Scientist: The target is the thiosulfate sulfurtransferase GlpE from Psychromonas: MSTFKLIEIAETKQRLQSEEAILVDTRDQQSFAADHVKGAFNLNNDTLKEFVDAVEFETPVFVVCYHGNSSKGVAQYLAEQGYEDTYSVEGGMTLWRELFPVESEAKL

The starting binder is this nanobody, numbered sequentially along its chain: EVQLVESGGRLVRTGGSLRLSCAASGDIRRILTVGWFRQAPGKEREVVAEIKVSPGTTWHADFVKGRFTISRDNAKNTVYLQMNSLKPEDTAVYYCAAGRGGVGIKGFPHWGQGTQVTVSS

Predicted starting complex, target first:
């Protein structure tokens, strides 16, 4: 049975810079727009098909949520869909924004 | 395969404006983000602006905020870079790049051939 792994924020950041990997943010659209890691993909039911179409199964996928709890379920779901290298990021965005810079989306 | 073709680079005077275009074709479903990068002679390639194909959110580097605007025409699969208030230091080859996006250049495996922008005094 495919499963996810846990990872800390500092290692996630390092791997995103050194590998062809993607960070997935599972928070609601308002929380994502207010602050997020540059380049993160806001994954939800409306964007899931776009993600699966664009991101190959071999791509490492790091999943972040608000505190690091619900990202485990999403990471497990992606592993079961065929993603070979999936992680739940401990501490979530609550901890990430205390450690590293984040971006905001401009209002449209 | 994804193909990217830039156009619109030319010589302009300081303070002038220019719009670059990037036409995407091929297997465009693999594209989540399109970016504009630039490289001056002897310098490292640097990101200028990015746009997510859906929902169209944009990001601009601090050195171009207020002067450059990235946008997209979904019907034509074309991304634009509107460049205003041009300065001599904006002189560079401008590249369109596409991919999954993310931190750093690794998220952009597809590149155009580049278009030269020259800003004269």
């Amino acid at each position: 049975m495919s499963t996810f792994k846990l990872i800390e924020i500092a290692e996630t950041k390092q791997r995103l810079q050194s590998e062809e990997a993607i960070l997935v943010d599972t928070r609601d659209q308002q929380s994502f727009a207010a602050d997020h890691v540059k380049g993160a993909f806001n994954l939800n039911n409306d964007t899931l098909k776009e993600f699966v179409d664009a991101v190959e199964f071999e791509t490492p996928v790091f999943v972040v949520c608000y505190h690091g709890n619900s990202s485990k379920g999403v990471a497990q779901y992606l592993a079961e869909q065929g993603y070979e290298d999936t992680y739940s990021v401990e501490g979530g965005m609550t901890l990430w924004r205390e450690l590293f810079p984040v971006e905001s989306e401009a209002k449209l | 395969e994804v193909q990217l073709v830039e156009s619109g680079g030319r010589l302009v005077r300081t303070g002038g404006s220019l719009r670059l275009s990037c036409a995407a074709s091929g297997d465009i479903r693999r594209i989540l983000t399109v970016g504009w990068f630039r490289q001056a002679p002897g310098k490292e390639r640097e990101v200028v602006a990015e746009i997510k194909v859906s929902p169209g959110t944009t990001w601009h580097a601090d050195f171009v905020k207020g002067r450059f605007t990235i946008s997209r025409d979904n019907a034509k699969n074309t991304v634009y870079l509107q460049m205003n208030s041009l300065k001599p230091e904006d002189t560079a080859v401008y590249y369109c790049a596409a991919g999954r996006g993310g931190v750093g250049i690794k998220g952009f495996p597809h590149w155009g051939q580049g278009t030269q922008v020259t800003v004269s005094s």

All structures and outcomes here come from computational predictions of the interface, not from measurements.

What happens in the first trial, with E50Y and T57K in the binder's CDR2?

Colleague: Binder E50 forms a salt bridge with target K38, and T57 rests against target E105. The variant is a poorer predicted binder and has no reliable pose. Losing a charge pair could hurt, as could placing lysine beside a glutamate, but the trial cannot separate them. The start remains our reference, the best design so far.

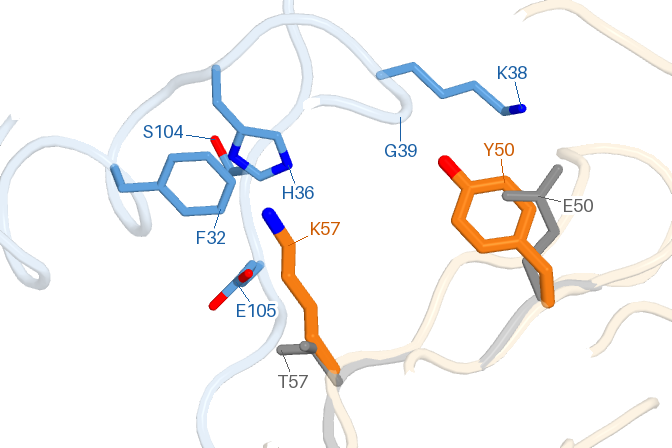
E50Y and T57K are laid onto the earlier pose near target K38 and E105, with old side chains gray, new ones orange and target residues blue. Only one of the repeated predictions is pictured each time, with dashes for its possible hydrogen bonds; some don't hold up in repeat predictions, and the text doesn't count them.

Scientist: What about P55S in the same loop?

Colleague: P55 has no consistent target contact, and predicted binding is essentially unchanged. Serine only grazes target K107. Hydrogen bonds appear from binder S54 to target E50 and from binder R100 to the backbone of target E20, without an evident benefit. The reference stays.

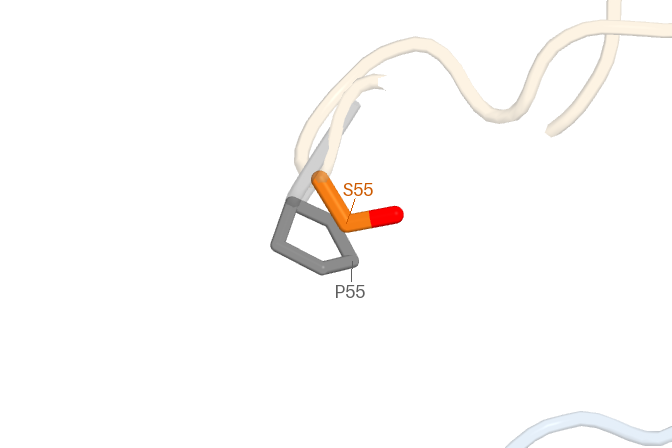
P55S is shown with no target residue close enough to draw.

Scientist: And G104S in CDR3?

Colleague: G104 also lacks a steady partner. This substitution comes out behind in the prediction, with the binder's placement uncertain. Contacts don't explain it, though the loop may need a backbone shape that glycine adopts more easily.

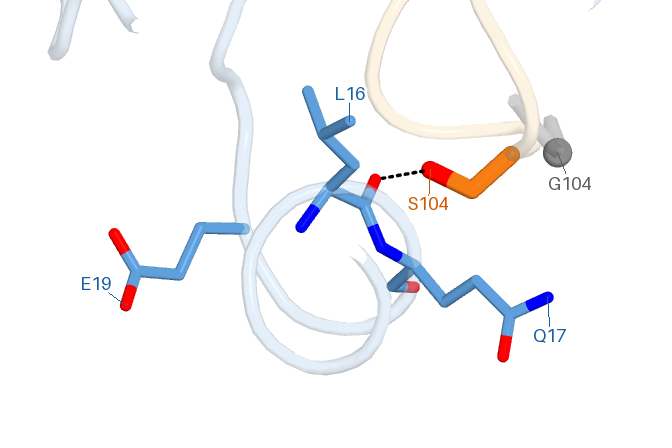
G104S is shown near target L16, Q17 and E19.

Scientist: How does K106R fare, further along CDR3?

Colleague: K106 lies against target S18 and E19. Arginine underperforms in silico and yields no dependable pose. Both are positive, so the side chain's shape probably matters here.

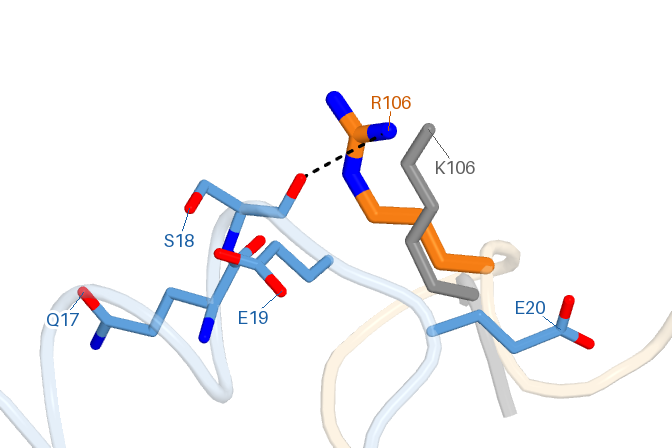
K106R is shown beside target S18, E19 and E20.

Scientist: What if R30N in CDR1 is paired with W59K in CDR2?

Colleague: R30 brushes target A54 and E56, while W59 packs against target K38 and E103 and hydrogen-bonds to the latter. The pair is predicted to diminish binding, and no clear pose emerges. Replacing a broad ring with a positive charge beside target K38 is a plausible cause, but R30N may contribute.

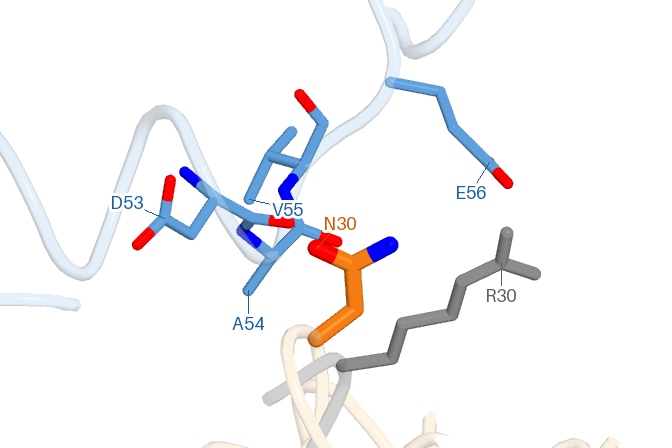
R30N is laid onto the earlier pose near target D53, A54 and E56.

Scientist: And R30K together with V103L in CDR3?

Colleague: R30 has those same light contacts, and V103 touches Q17 in a target helix. This variant is a better predicted binder and becomes the reference.

K30 forms a salt bridge with target E56, packs against A54 and hydrogen-bonds to the backbone of D53. L103 reaches target K13, L16, Q17, V37 and K38, suggesting that the longer side chain fills a hollow lined by hydrophobic groups and lysine's carbon chains. Binder R100 also shifts its packing from target V55 to I22. This trial alone cannot divide the credit.

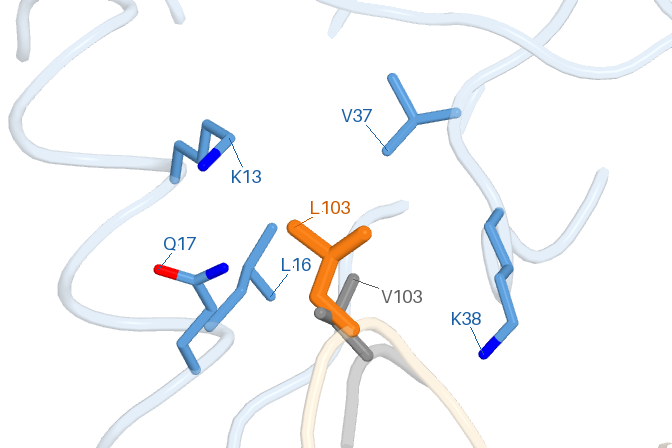
V103L is shown among target K13, L16, Q17, V37 and K38.

Scientist: What do L32Q in CDR1 and G102L in CDR3 do?

Colleague: L32 sits against the target's F41, E50 and A54, and the backbone of G102 hydrogen-bonds to target K38. The variant is predicted to bind far worse and cannot be placed with confidence. Glutamine may suit the largely nonpolar patch poorly, leucine may crowd a close backbone approach, or both.

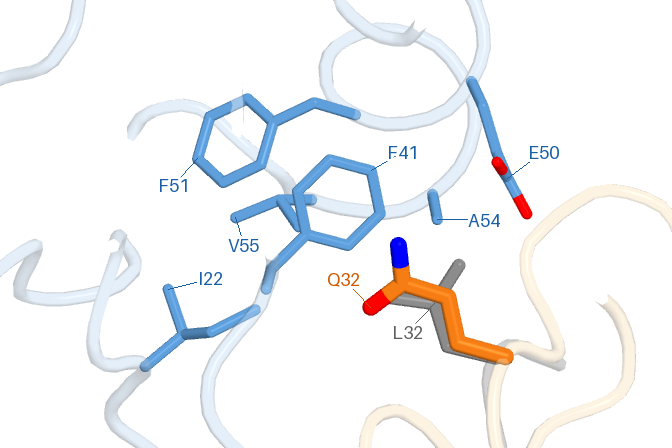
L32Q is laid onto the earlier pose near target F41, E50 and A54.

Scientist: What if K30R puts the original arginine back?

Colleague: K30 engages target D53, A54 and E56. The reversal comes out about level in the prediction, so the reference keeps lysine. Arginine packs against target E56 and retains that salt bridge. Since either residue serves, V103L probably supplied most of the earlier gain.

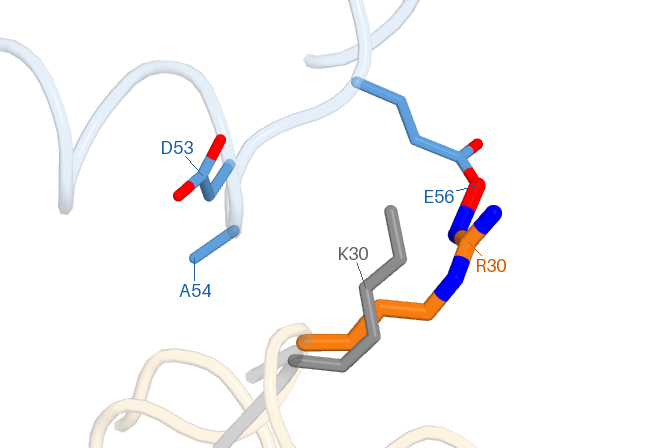
K30R is shown beside target D53, A54 and E56.

Scientist: How about K106Y?

Colleague: In the reference, K106 lies along target S18, E19 and E20. Tyrosine underperforms badly in silico, leaving no trustworthy pose. Taken with the arginine result, this suggests that the acidic stretch prefers a slim, flexible, positive side chain.

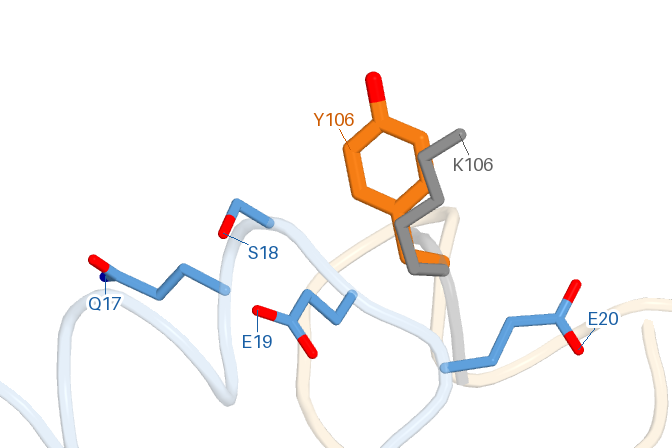
K106Y is laid onto the earlier pose near target S18, E19 and E20.

Scientist: And R100L, also in CDR3?

Colleague: R100 currently rests on I22 in a target strand. The substitution is predicted to boost binding greatly, and it joins the reference. L100 packs against target A54. A compact nonpolar side chain may fit more easily than arginine's broad charged tip, though that contact alone doesn't explain so large a gain.

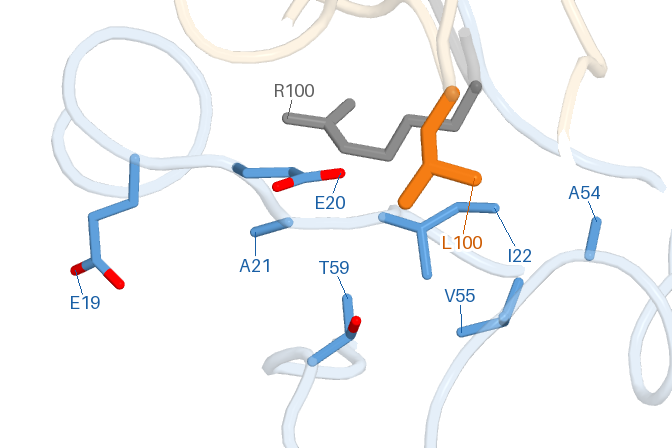
R100L is shown near target I22, A54 and V55.

Scientist: What about G101F next door?

Colleague: G101 makes only glancing contact with target A21. Phenylalanine comes out far behind in the prediction, with the pose unresolved. There may be no room for a ring, or the loop may depend on glycine's flexibility.

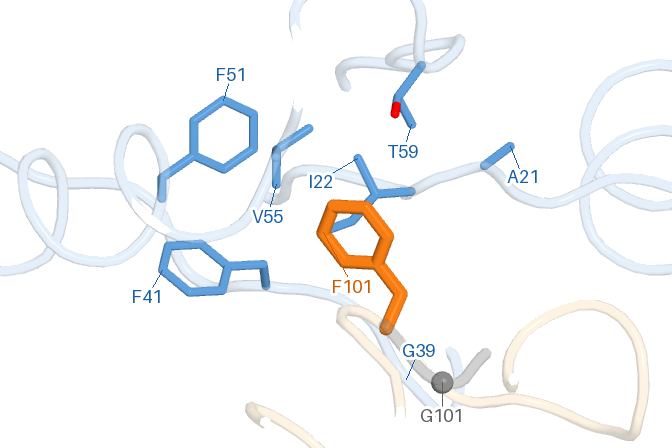
G101F is laid onto the earlier pose near target A21, I22 and F41.

Scientist: What happens with K52Q in CDR2 plus L100P?

Colleague: K52 hydrogen-bonds to the backbone of target A40 and forms a salt bridge with E105, while L100 touches target A54. The combination is a poorer predicted binder.

Q52 keeps the hydrogen bond but loses the salt bridge, and P100 merely skims target E20 and I22. Binder L32 loses target E50, and binder L103 loses target V37. Proline may distort CDR3, but neither substitution is isolated.

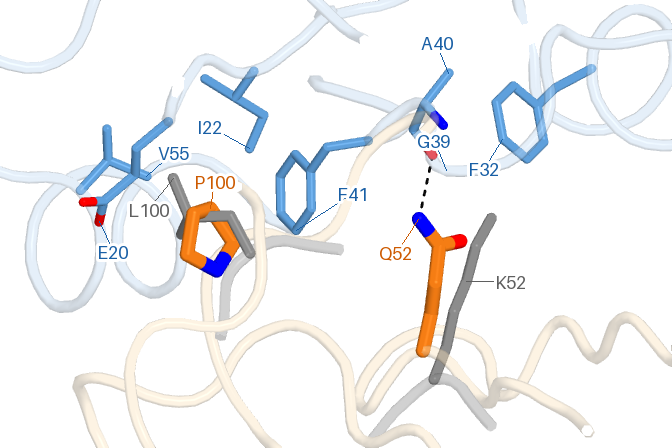
K52Q and L100P are shown with target E20, I22 and A40.

Scientist: And P109Y, toward the end of CDR3?

Colleague: P109 leans on target E20. The variant is predicted to bind worse, although tyrosine touches the same residue. The contacts offer no explanation; perhaps proline's rigidity helps hold the loop.

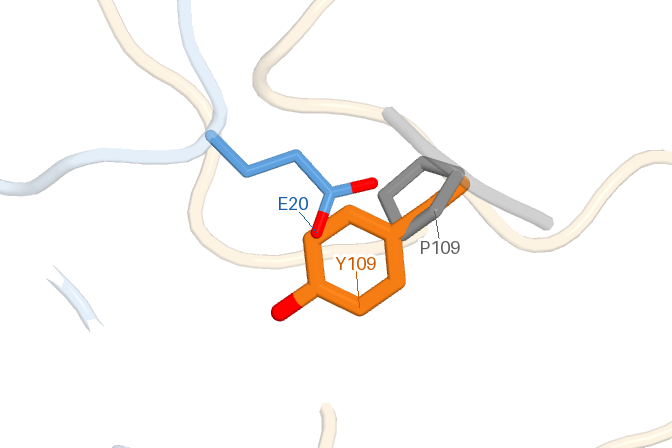
P109Y is shown beside target E20.

Scientist: What does K52G do?

Colleague: It removes the side chain that bonds to target A40 and E105. The variant outperforms the reference in silico and takes its place.

G52 has no steady contact, but binder V53 now packs against target F41 and E50, and the binder's own E50 packs against target K38. Meanwhile, binder T57 loses its hold on target E105, and binder L32 loses target E50. Glycine may let CDR2 settle so that its neighbours' packing outweighs those losses.

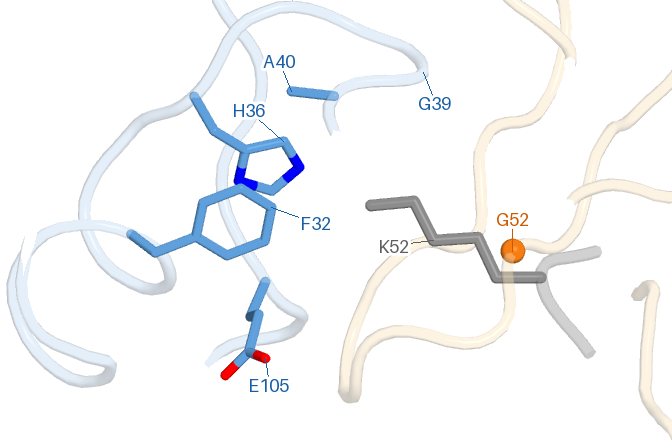
K52G is shown near target F32, A40 and E105.

Scientist: How does L100K compare?

Colleague: L100 sits against target A54. Predicted binding is about the same with lysine, so leucine stays. K100 forms salt bridges with target E20 and E56 and packs against V55 and T59, perhaps just repaying the cost of taking a charge out of water. Arginine's disadvantage here was therefore probably not charge alone.

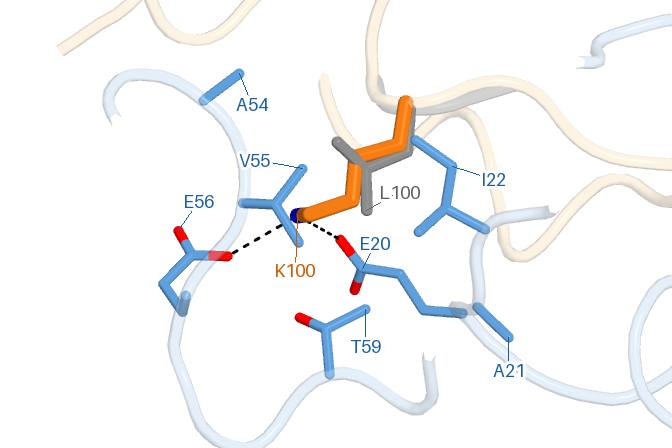
L100K is shown among target E20, V55, E56 and T59.

Scientist: What about R29Y in CDR1?

Colleague: R29 packs against target D53 and forms a salt bridge with it, while lying near the like-charged target K49. The tyrosine variant is a much poorer predicted binder. Y29 finds no stable partner, the pose shifts, and binder K30 loses its contacts with target D53, A54 and E56. Arginine seems to anchor this part of CDR1 despite the nearby positive charge.

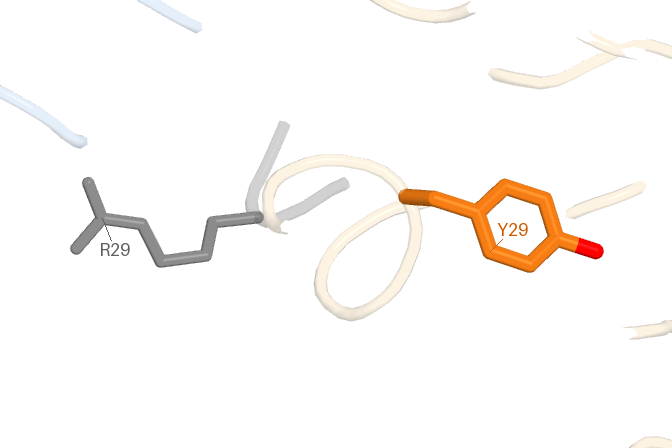
R29Y is shown with the old binder laid onto the new pose and no target residue close enough to draw.

Scientist: And W59L?

Colleague: W59 covers target K38 and E103 and hydrogen-bonds to E103. Leucine is predicted to diminish binding sharply. It touches both residues but cannot make the hydrogen bond. Binder E50 stops packing against target K38, and binder S54 loses target F32 and its bond to the N42 backbone, although the backbone of binder G102 gains a bond to target K38. Tryptophan's large ring and NH group probably support the surrounding CDR2 contacts.

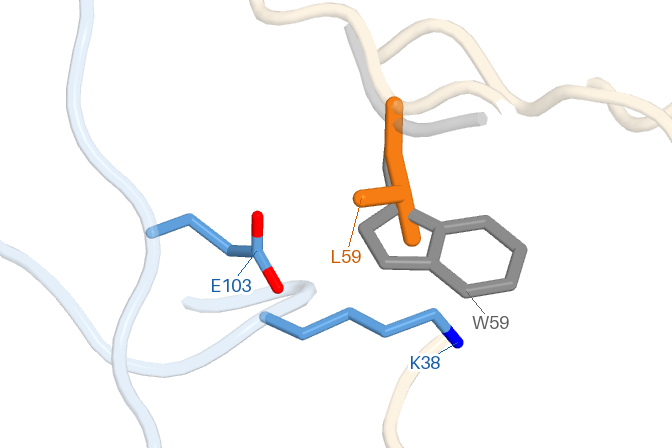
W59L is shown beside target K38 and E103.

Scientist: Which design ranks highest overall?

Colleague: The reference carrying R30K, K52G, R100L and V103L. It is predicted to bind far better than the start, with a confidently modelled interface: EVQLVESGGRLVRTGGSLRLSCAASGDIRKILTVGWFRQAPGKEREVVAEIGVSPGTTWHADFVKGRFTISRDNAKNTVYLQMNSLKPEDTAVYYCAAGLGGLGIKGFPHWGQGTQVTVSS

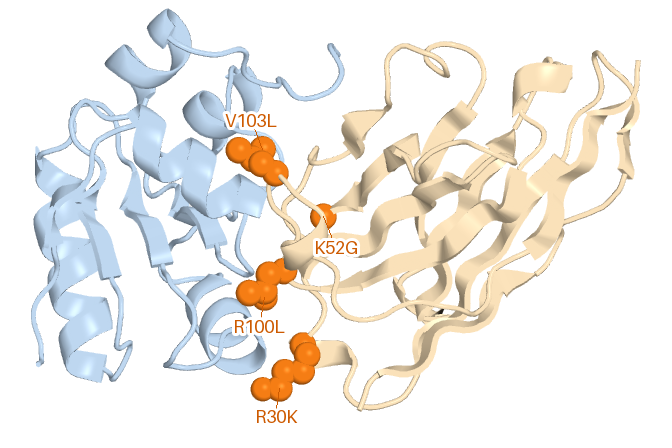
The final complex is shown with the target pale blue, the binder pale orange and side chains that differ from the start as orange spheres.

Scientist: So what does this target want from a binder?

Colleague: The predictions favor positive CDR1 residues facing target D53 and E56: arginine at 29, and lysine or arginine at 30. They favor nonpolar packing from binder L32 and V53 around target F41, and from binder L103 near target L16 and V37. Target K38 is met by the binder's acidic E50 and by W59, which also bonds to target E103. Elsewhere on the binder, they prefer glycine at 52, leucine or lysine at 100, and lysine at 106.

They argue against trading binder R29, K106 or P109 for tyrosine, shrinking W59 to leucine, putting arginine at 100 or 106, and adding side chains at G101 or G104, even though those glycines hardly meet the target.